A tryptophan on one of the target's helices, flanked by leucines, marked the binding site on the phage head-tail joining protein domain-containing protein. Beside it lay strands and loops rich in charged residues. All structures and effects on binding described here were computed predictions, not measurements.

Target sequence: MADLLRQGAQWLEQQRTTCCSSPVAYRRPPDSVTVNATYGKTDVEMADESGLTVRSHVTDFLILASELGFGPKQGDQIVADGRVYEVIYLAGEGPWRWSDPYRTTFRIHTKDTTPQSEP

Starting binder sequence: SERLRREFEDVEEFAEALEEMASELLAEIRREAREEGISREDVLEWLRDLREFIRDLVDQFERMLGSKDAAKLREAAKRVLKSLEEEYRELQ

Predicted starting complex, target first:
């Protein structure tokens, strides 16, 4: 039986998949699969050289778990919009967390590791 | 193009639905917390997940449509995110 919280979460996920997802390549060599993903972010806090707290973020990818079919691992790669992102370990969360309380969608933490073009 | 105009109209409807849905969800979260249907930690986590999800969706709509065409959605999202942030802080 769906309750109001579940219905709201399902409605949001439907909007994400309908309007805000596009295909990316998820790579764990030698394997690569094309899945639909949405960009996201997770805020992190860090200290600058002066000791002041600075808010920043990591780039997340939201991917339906049933579409990916396996758990993300640190070191996996996601190729999106001509850039290469590497799945990273985020302190306190690991390489991913559930994006929703119903455990349908991975929120995968990454950093952009796209190689610089050479002359 | 005609497709982008259609998506813009859907975005304005999304903005209205987002505020209505957020109001209903926040009321339900408060009700469940009072009745001990979910723990305080679960409520805080639910609020964080909801805020991040809404921010992510709105950012993607703005990226696809441009700031001008997503302006009403951004304003609705600001109100929703402010309400969720206030609830999160009150529960911490």
């Amino acid at each position: 039986m769906a309750d109001l919280l579940r219905q709201g979460a399902q409605w949001l996920e439907q909007q994400r998949t309908t309007c805000c997802s596009s295909p990316v390549a998820y790579r764990r060599p030698p394997d690569s699969v094309t899945v639909n993903a949405t960009y996201g972010k997770t805020d992190v806090e860090m200290a600058d050289e002066s000791g002041l707290t600075v808010r920043s973020h990591v780039t997340d990818f939201l991917i339906l778990a049933s579409e990916l079919g396996f758990g993300p691992k640190q070191g996996d790669q996601i190729v999106a919009d001509g850039r290469v992102y590497e799945v990273i370990y985020l302190a306190g969360e690991g390489p991913w967390r559930w994006s929703d309380p119903y455990r349908t969608t991975f929120r995968i933490h990454t950093k952009d590791t796209t190689p610089q073009s050479e002359p | 193009s005609e497709r982008l105009r259609r998506e813009f109209e859907d975005v304005e409807e999304f903005a209205e639905a987002l505020e209505e849905m957020a109001s209903e969800l926040l009321a339900e979260i408060r009700r469940e917390a009072r009745e001990e249907g979910i723990s305080r930690e679960d409520v805080l986590e639910w609020l964080r997940d909801l805020r991040e999800f809404i921010r992510d969706l709105v950012d993607q709509f703005e990226r696809m449509l441009g700031s001008k065409d997503a302006a009403k959605l951004r304003e609705a999202a600001k109100r929703v995110l402010k309400s969720l942030e206030e609830e999160y802080r009150e529960l911490q």

The binder, a 92-residue miniprotein, met the site with two helices. Helix 1 lay along target Leu4, Leu5, Trp11 and Leu12, while helix 2 reached across to the strands and loops. All mutations were made in the binder, each time on the best design so far, which was also the basis for comparison.

Candidate 1 combined Leu18→Val, Glu28→Asn and Phe61→Tyr. Leu18 had grazed target Trp11 and Leu12, Glu28 had rested on target Leu4 and Leu5, and Phe61 had covered target Cys19 and Cys20. The set was predicted to diminish binding sharply. No reliable complex emerged, leaving the cause unassigned.

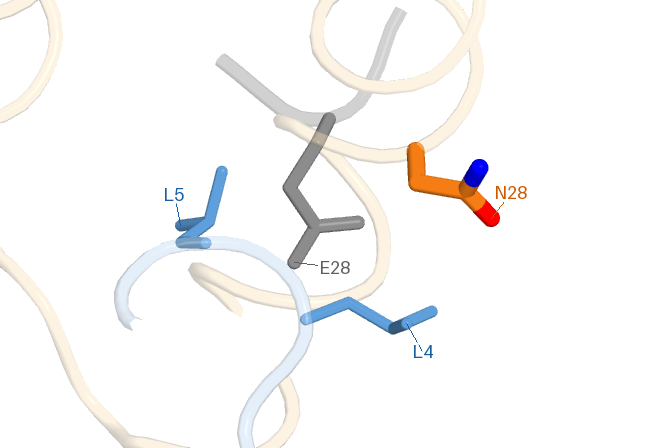
Glu28→Asn beside target Leu4 and Leu5, with the old side chain in gray, the new one in orange and target residues in blue. Dashes in these pictures mark polar contacts in a single prediction; the text goes by what most predictions agree on, which may be fewer bonds.

Candidate 2 placed three aromatics on helix 2: Asp49→Phe, Asp56→Trp and Leu57→Tyr. The aspartates had formed salt bridges with target Arg97 and Arg107, respectively, and Leu57 had contacted target Arg16 and Cys20. This combination was predicted to be deleterious. The rings found partners, including target Pro101 and Cys20, but both salt bridges disappeared, as did one from binder Arg63 to target Asp81. The added packing apparently did not compensate.

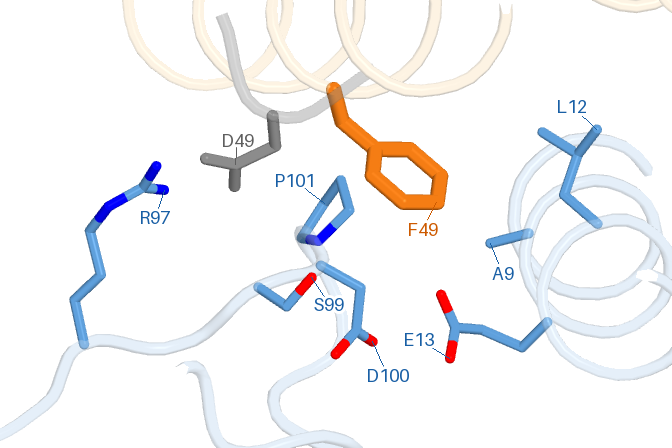
Asp49→Phe with target Ala9, Leu12, Arg97, Asp100 and Pro101.

Candidate 3 carried Phe14→Leu, Arg48→Met and Arg55→Gln. Phe14 had leaned on target Trp11 and Gln15, Arg48 had sat near the like-charged target Arg97, and Arg55 had bound target Asp43 and the Lys41 backbone. The mutations were predicted to diminish binding greatly. Without a dependable placement of the binder, their effects could not be separated.

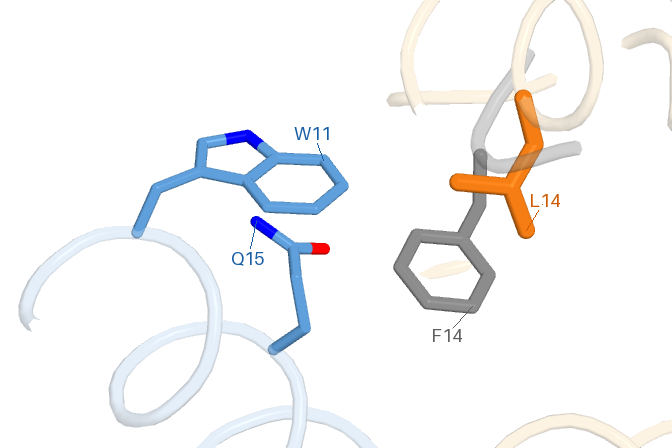
Phe14→Leu next to target Trp11 and Gln15.

Candidate 4 altered helix 2 charges through Arg48→Glu, Asp49→Asn and Asp59→Asn. The first two residues had adjoined target Arg97, and Asp59 had only brushed target Lys41. The result was predicted to be neutral, and the starting design was retained. Asn49 lay against target Asp100 and Pro101, while Glu48 and Asn59 made no lasting contact. Losing a repulsion may have offset losing a salt bridge.

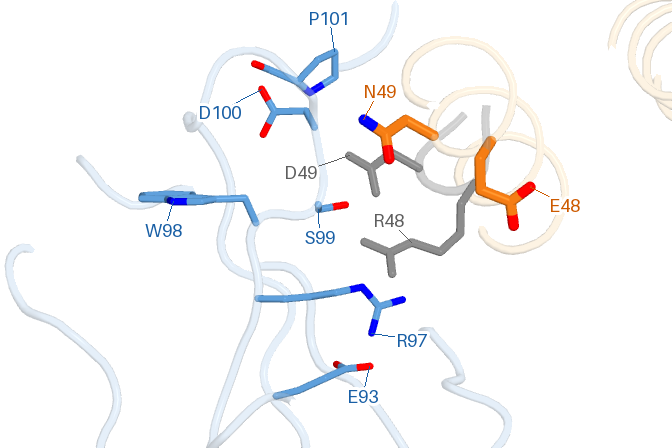
Asp49→Asn and Arg48→Glu near target Glu93, Arg97, Asp100 and Pro101.

Candidate 5 introduced Phe53→Leu in the middle of helix 2, where the ring had pressed on target Leu12 and Arg16. It was predicted to boost binding strongly and became the best design so far. Leu53 touched only target Leu12, but binder Leu50 and Ile54 now joined it there, and binder Trp46 gained a hydrogen bond to target Tyr102. The smaller side chain probably let the helix settle more closely around Leu12.

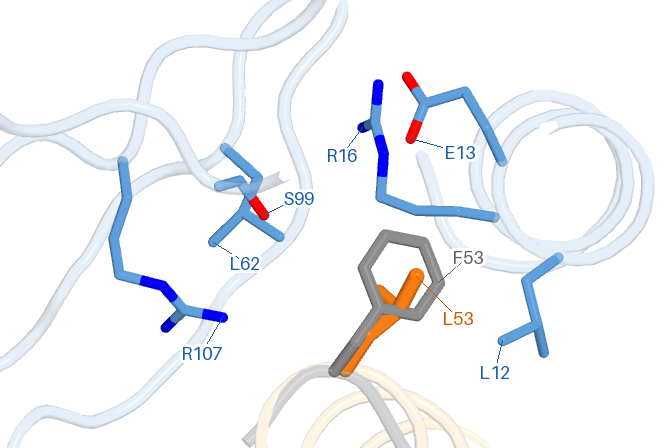
Phe53→Leu among target Leu12, Arg16, Leu62 and Arg107.

Candidate 6 comprised Leu18→Val, Glu28→Gly and Glu52→Gln. Leu18 had lain at the fringe of target Trp11, Glu28 against target Leu4 and Leu5, and Glu52 in salt bridges with target Arg97 and Arg107. Together they were predicted to diminish binding. Val18 met Trp11, Gly28 left the leucines, and Gln52 hydrogen-bonded to target Lys41, Thr42 and Arg97. An uncharged amide may suit two arginines less well than a carboxylate, although the lost packing could also have contributed.

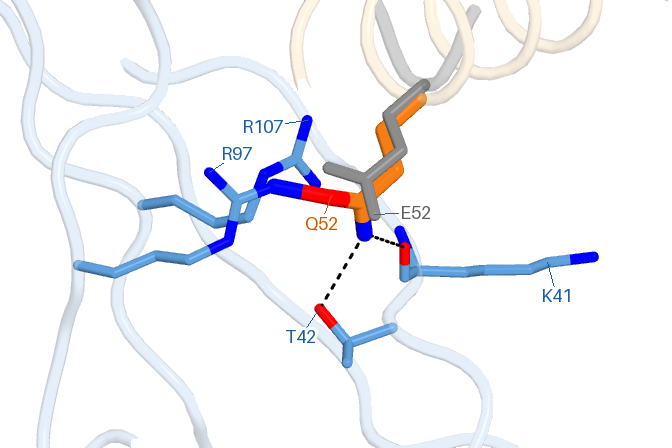
Glu52→Gln with target Lys41, Thr42, Arg97 and Arg107.

Candidate 7 tested Ala17→Lys at a helix 1 position touching target Trp11. It was predicted to leave binding essentially unchanged and was not kept. Lysine maintained the contact, plausibly through its hydrocarbon stem. The hydrogen bond from binder Trp46 to target Tyr102 vanished, suggesting that it mattered little.

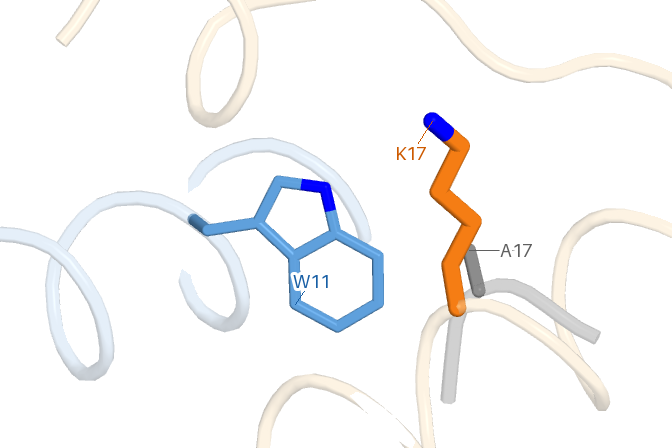
Ala17→Lys alongside target Trp11.

Candidate 8 grouped Leu25→Phe, Glu52→Val and Leu57→Gln. Leu25 had nestled against target Leu4, Leu5 and Gly8, Glu52 had paired with target Arg97 and Arg107, and Leu57 had met target Arg16 and Cys20. The trio was predicted to be severely deleterious. No credible bound arrangement was obtained, and any of the three could have been responsible.

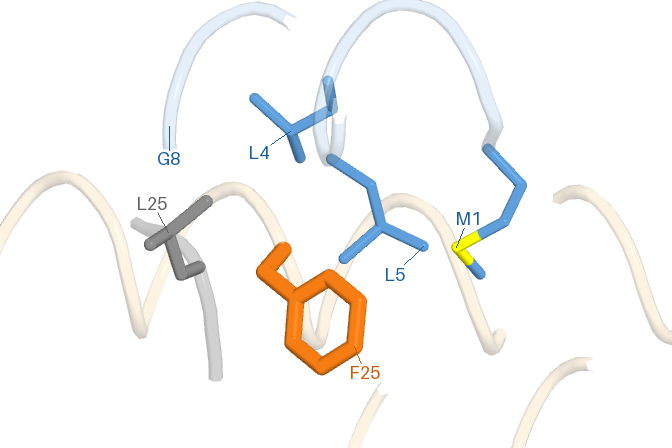
Leu25→Phe near target Leu4, Leu5 and Gly8.

Candidate 9 reversed a charge with Arg63→Glu. The arginine had rested on target Tyr39 and formed a salt bridge with target Asp81. The reversal was predicted to be neutral and was not adopted. Glu63 held no stable contact, and binder Asp49 lost its pairing with target Arg97, so both salt bridges seemed dispensable.

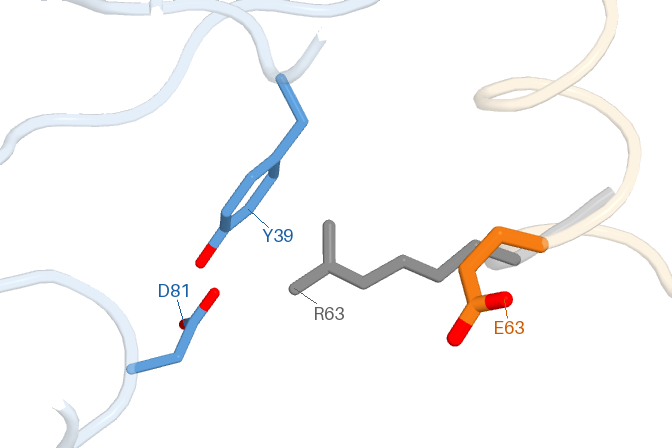
Arg63→Glu beside target Tyr39 and Asp81.

In candidate 10, Ile54→Pro replaced a helix 2 residue in contact with target Leu12. It was predicted to diminish binding drastically, and the binder could not be placed with confidence. Proline lacks a backbone amide hydrogen and probably distorted the helix that carried much of the interface.

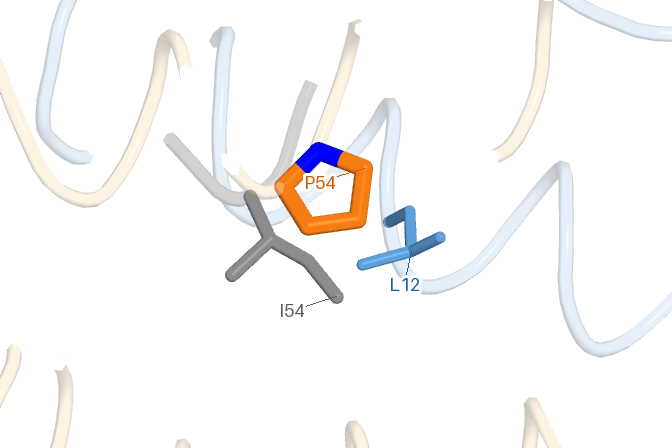
Ile54→Pro next to target Leu12.

Candidate 11 made the single mutation Leu25→Lys, facing target Leu4, Leu5 and Gly8. This was predicted to be highly deleterious. Of those partners, Lys25 kept only Leu4, and binder Trp46 shifted its hydrogen bond to the target Leu5 backbone. A charged side chain was probably a poor match for this nonpolar patch.

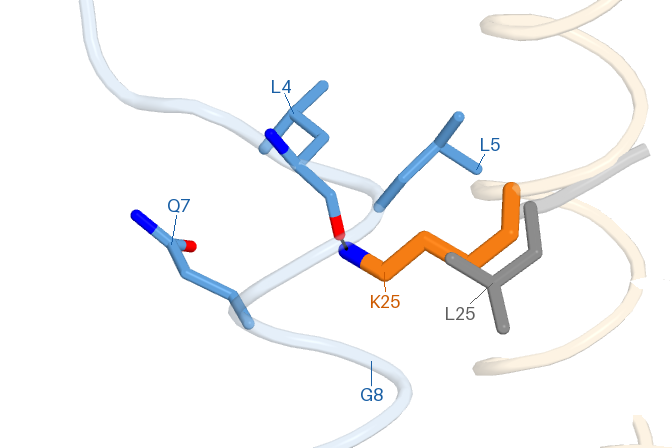
Leu25→Lys with target Leu4, Leu5, Gln7 and Gly8.

Candidate 12 used Phe14→Ile to replace the ring that lay on target Trp11 and Gln15. The exchange was predicted to diminish binding substantially. Ile14 reached Trp11 but not Gln15, and binder Leu50 came away from target Leu12. Hydrophobicity alone appeared insufficient here, perhaps because a broad, flat ring covers the site better.

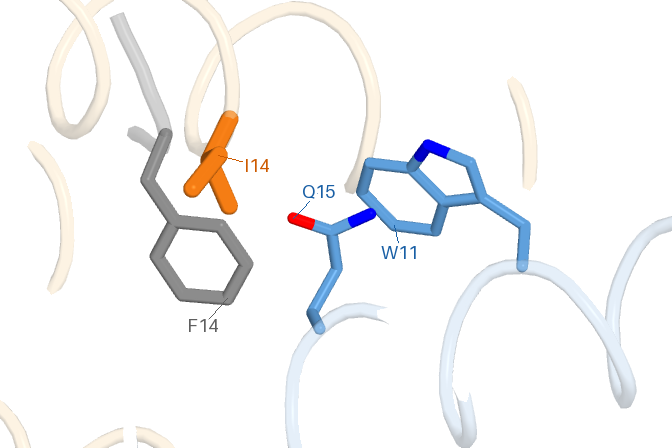
Phe14→Ile against target Trp11 and Gln15.

Candidate 13 carried Arg55→Tyr, at a residue linked to target Asp43 by a salt bridge and to the Lys41 backbone by a hydrogen bond. It was predicted to be deleterious. Tyr55 found no consistent partner, and binder Asp49 parted from target Arg97. Arginine's flexible reach and hydrogen-bond donors probably suited this strand better.

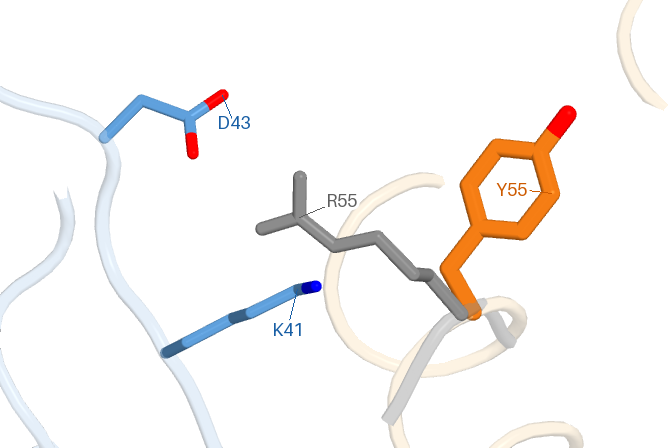
Arg55→Tyr near target Lys41 and Asp43.

Candidate 14 combined Phe14→Ala, Trp46→Leu and Arg63→Lys. Phe14 had contacted target Trp11 and Gln15, Trp46 target Leu5, Pro101 and Tyr102, and Arg63 target Tyr39 and Asp81. The three were predicted to diminish binding markedly. Ala14 and Lys63 disengaged, while Leu46 kept Leu5 and Pro101. Given candidate 12, removal of the Phe14 ring was a likely contributor, though it was not isolated here.

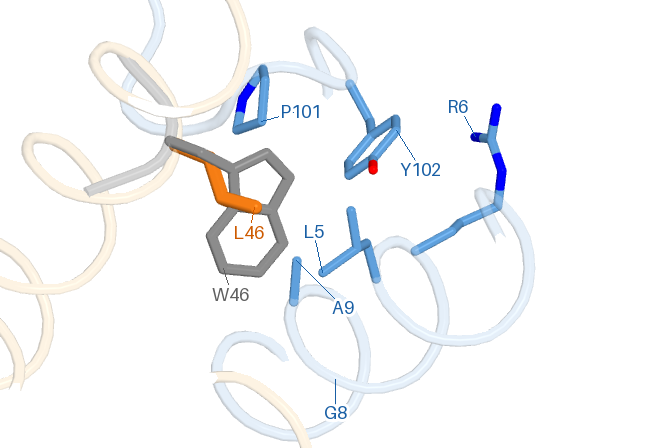
Trp46→Leu among target Leu5, Ala9, Pro101 and Tyr102.

Candidate 15 put a small polar residue opposite target Trp11 and Gln15 through Phe14→Asn. This was predicted to be strongly deleterious. Asn14 made no persistent contact, and the distant binder residues Gln60 and Arg63 lost their links to target Tyr39 and Asp81, respectively. The phenyl ring may therefore have helped to seat the whole binder.

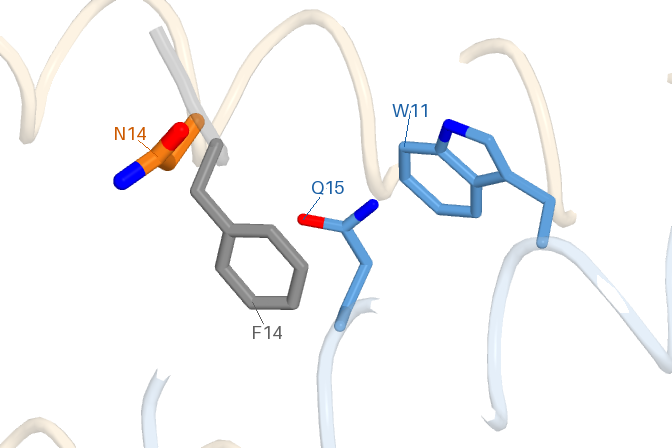
Phe14→Asn facing target Trp11 and Gln15.

Candidate 16 introduced Met21→Gln, Glu28→Ser and Leu57→Ser. Met21 had touched target Gly8, Trp11 and Leu12, Glu28 target Leu4 and Leu5, and Leu57 target Arg16 and Cys20. The set was predicted to be neutral and was not carried forward. Gln21 retained Trp11, Ser28 retained Leu5, and Ser57 kept both partners. New contacts, including binder Phe8 on target Cys19, may have balanced the losses.

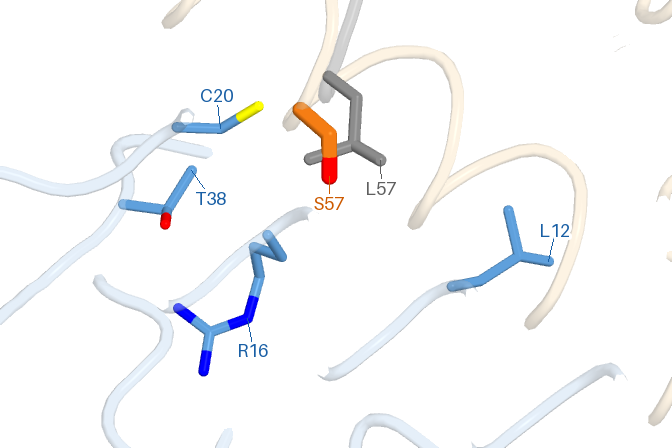
Leu57→Ser with target Leu12, Arg16, Cys20 and Thr38.

Candidate 17 isolated Leu57→Gln, beside target Arg16 and Cys20. It was predicted to diminish binding steeply. Gln57 kept both contacts and added a hydrogen bond to the target Leu12 backbone, while binder Gln60 left target Tyr39. These contacts did not explain so large an effect. Because serine had been tolerated in combination, the problem may have been burying a longer amide rather than polarity itself.

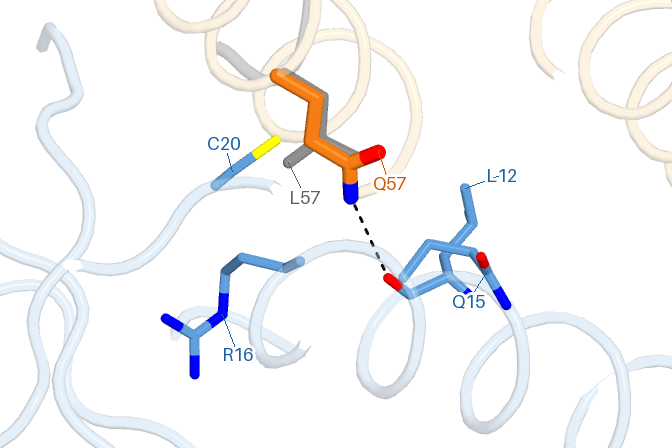
Leu57→Gln among target Leu12, Gln15, Arg16 and Cys20.

Candidate 18 comprised Phe8→His, Gly37→Ile and Asp49→Ser. Neither Phe8 in helix 1 nor Gly37 in a loop had regularly touched the target, whereas Asp49 had paired with target Arg97 and lain against Ser99, Asp100 and Pro101. The combination was predicted to be beneficial and became the best design so far. His8 and Ile37 stayed off the interface, and Ser49 hydrogen-bonded to the target Ser99 backbone. Binder Glu45 and Arg48 gained salt bridges to target Arg103 and Glu93, respectively, although binder Leu50 and Ile54 left target Leu12. A small, uncharged residue may have fitted better beside the acidic Asp100, but no mutation could be credited individually.

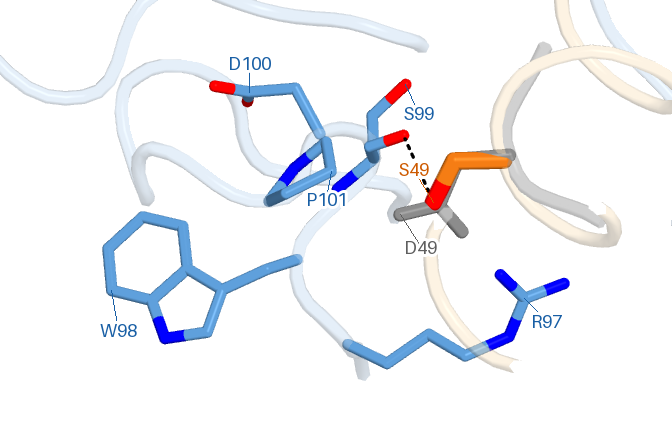
Asp49→Ser with target Arg97, Ser99, Asp100 and Pro101.

Candidate 19 tested Trp46→Phe, where the indole had lain between target Leu5, Ala9, Pro101 and Tyr102. It was predicted to be neutral and was not retained. Phe46 preserved those contacts, suggesting that either ring could fill the space. Added packing on target Leu12 and Arg16 may have offset lost polar bonds from binder Glu45 and Ser49.

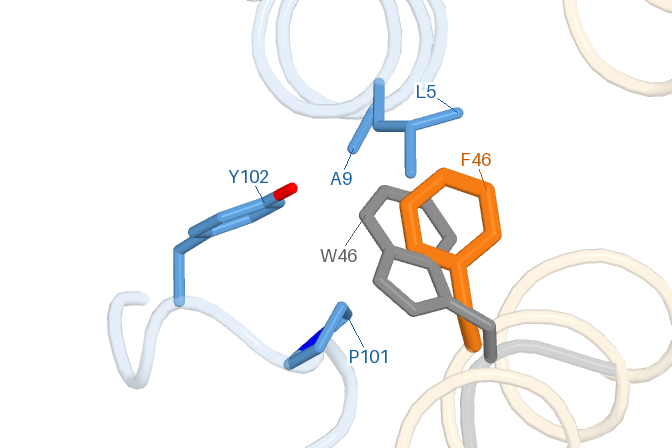
Trp46→Phe between target Leu5, Ala9, Pro101 and Tyr102.

Candidate 18 was the best design overall, carrying Phe8→His, Gly37→Ile, Asp49→Ser and Phe53→Leu. Its interface was modelled with confidence, and it was predicted to bind far better than the starting design.

Final binder sequence: SERLRREHEDVEEFAEALEEMASELLAEIRREAREEIISREDVLEWLRSLRELIRDLVDQFERMLGSKDAAKLREAAKRVLKSLEEEYRELQ

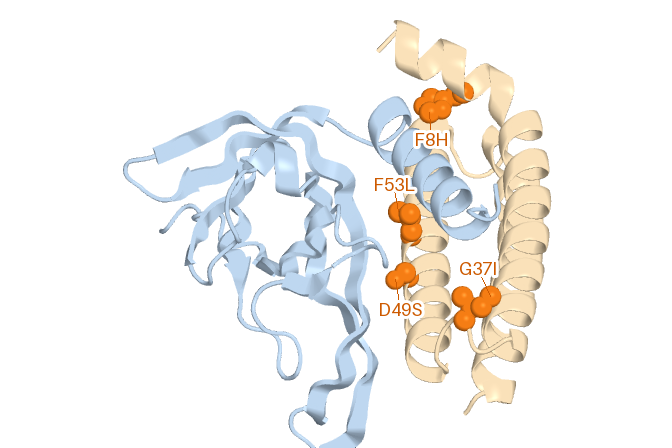
The final complex, with the target in pale blue, the binder in pale orange and side chains that differ from the start as orange spheres.

The predictions favored a binder that covered the target's helical face with closely fitted nonpolar side chains: Phe14 on target Trp11 and Gln15, Leu25 on target Leu5 and Gly8, and leucine rather than phenylalanine at position 53, against target Leu12. Either tryptophan or phenylalanine served at position 46. Along the strands, they favored Arg55 facing target Asp43 and, on evidence from combined mutations only, Glu52 and Asp56 facing the target's arginines and Ser49 beside the Ser99 loop. Binder positions 17 and 63 tolerated the substitutions tried. The predictions argued against removing the ring at position 14, and against lysine at 25, proline at 54, tyrosine at 55 and glutamine at 57.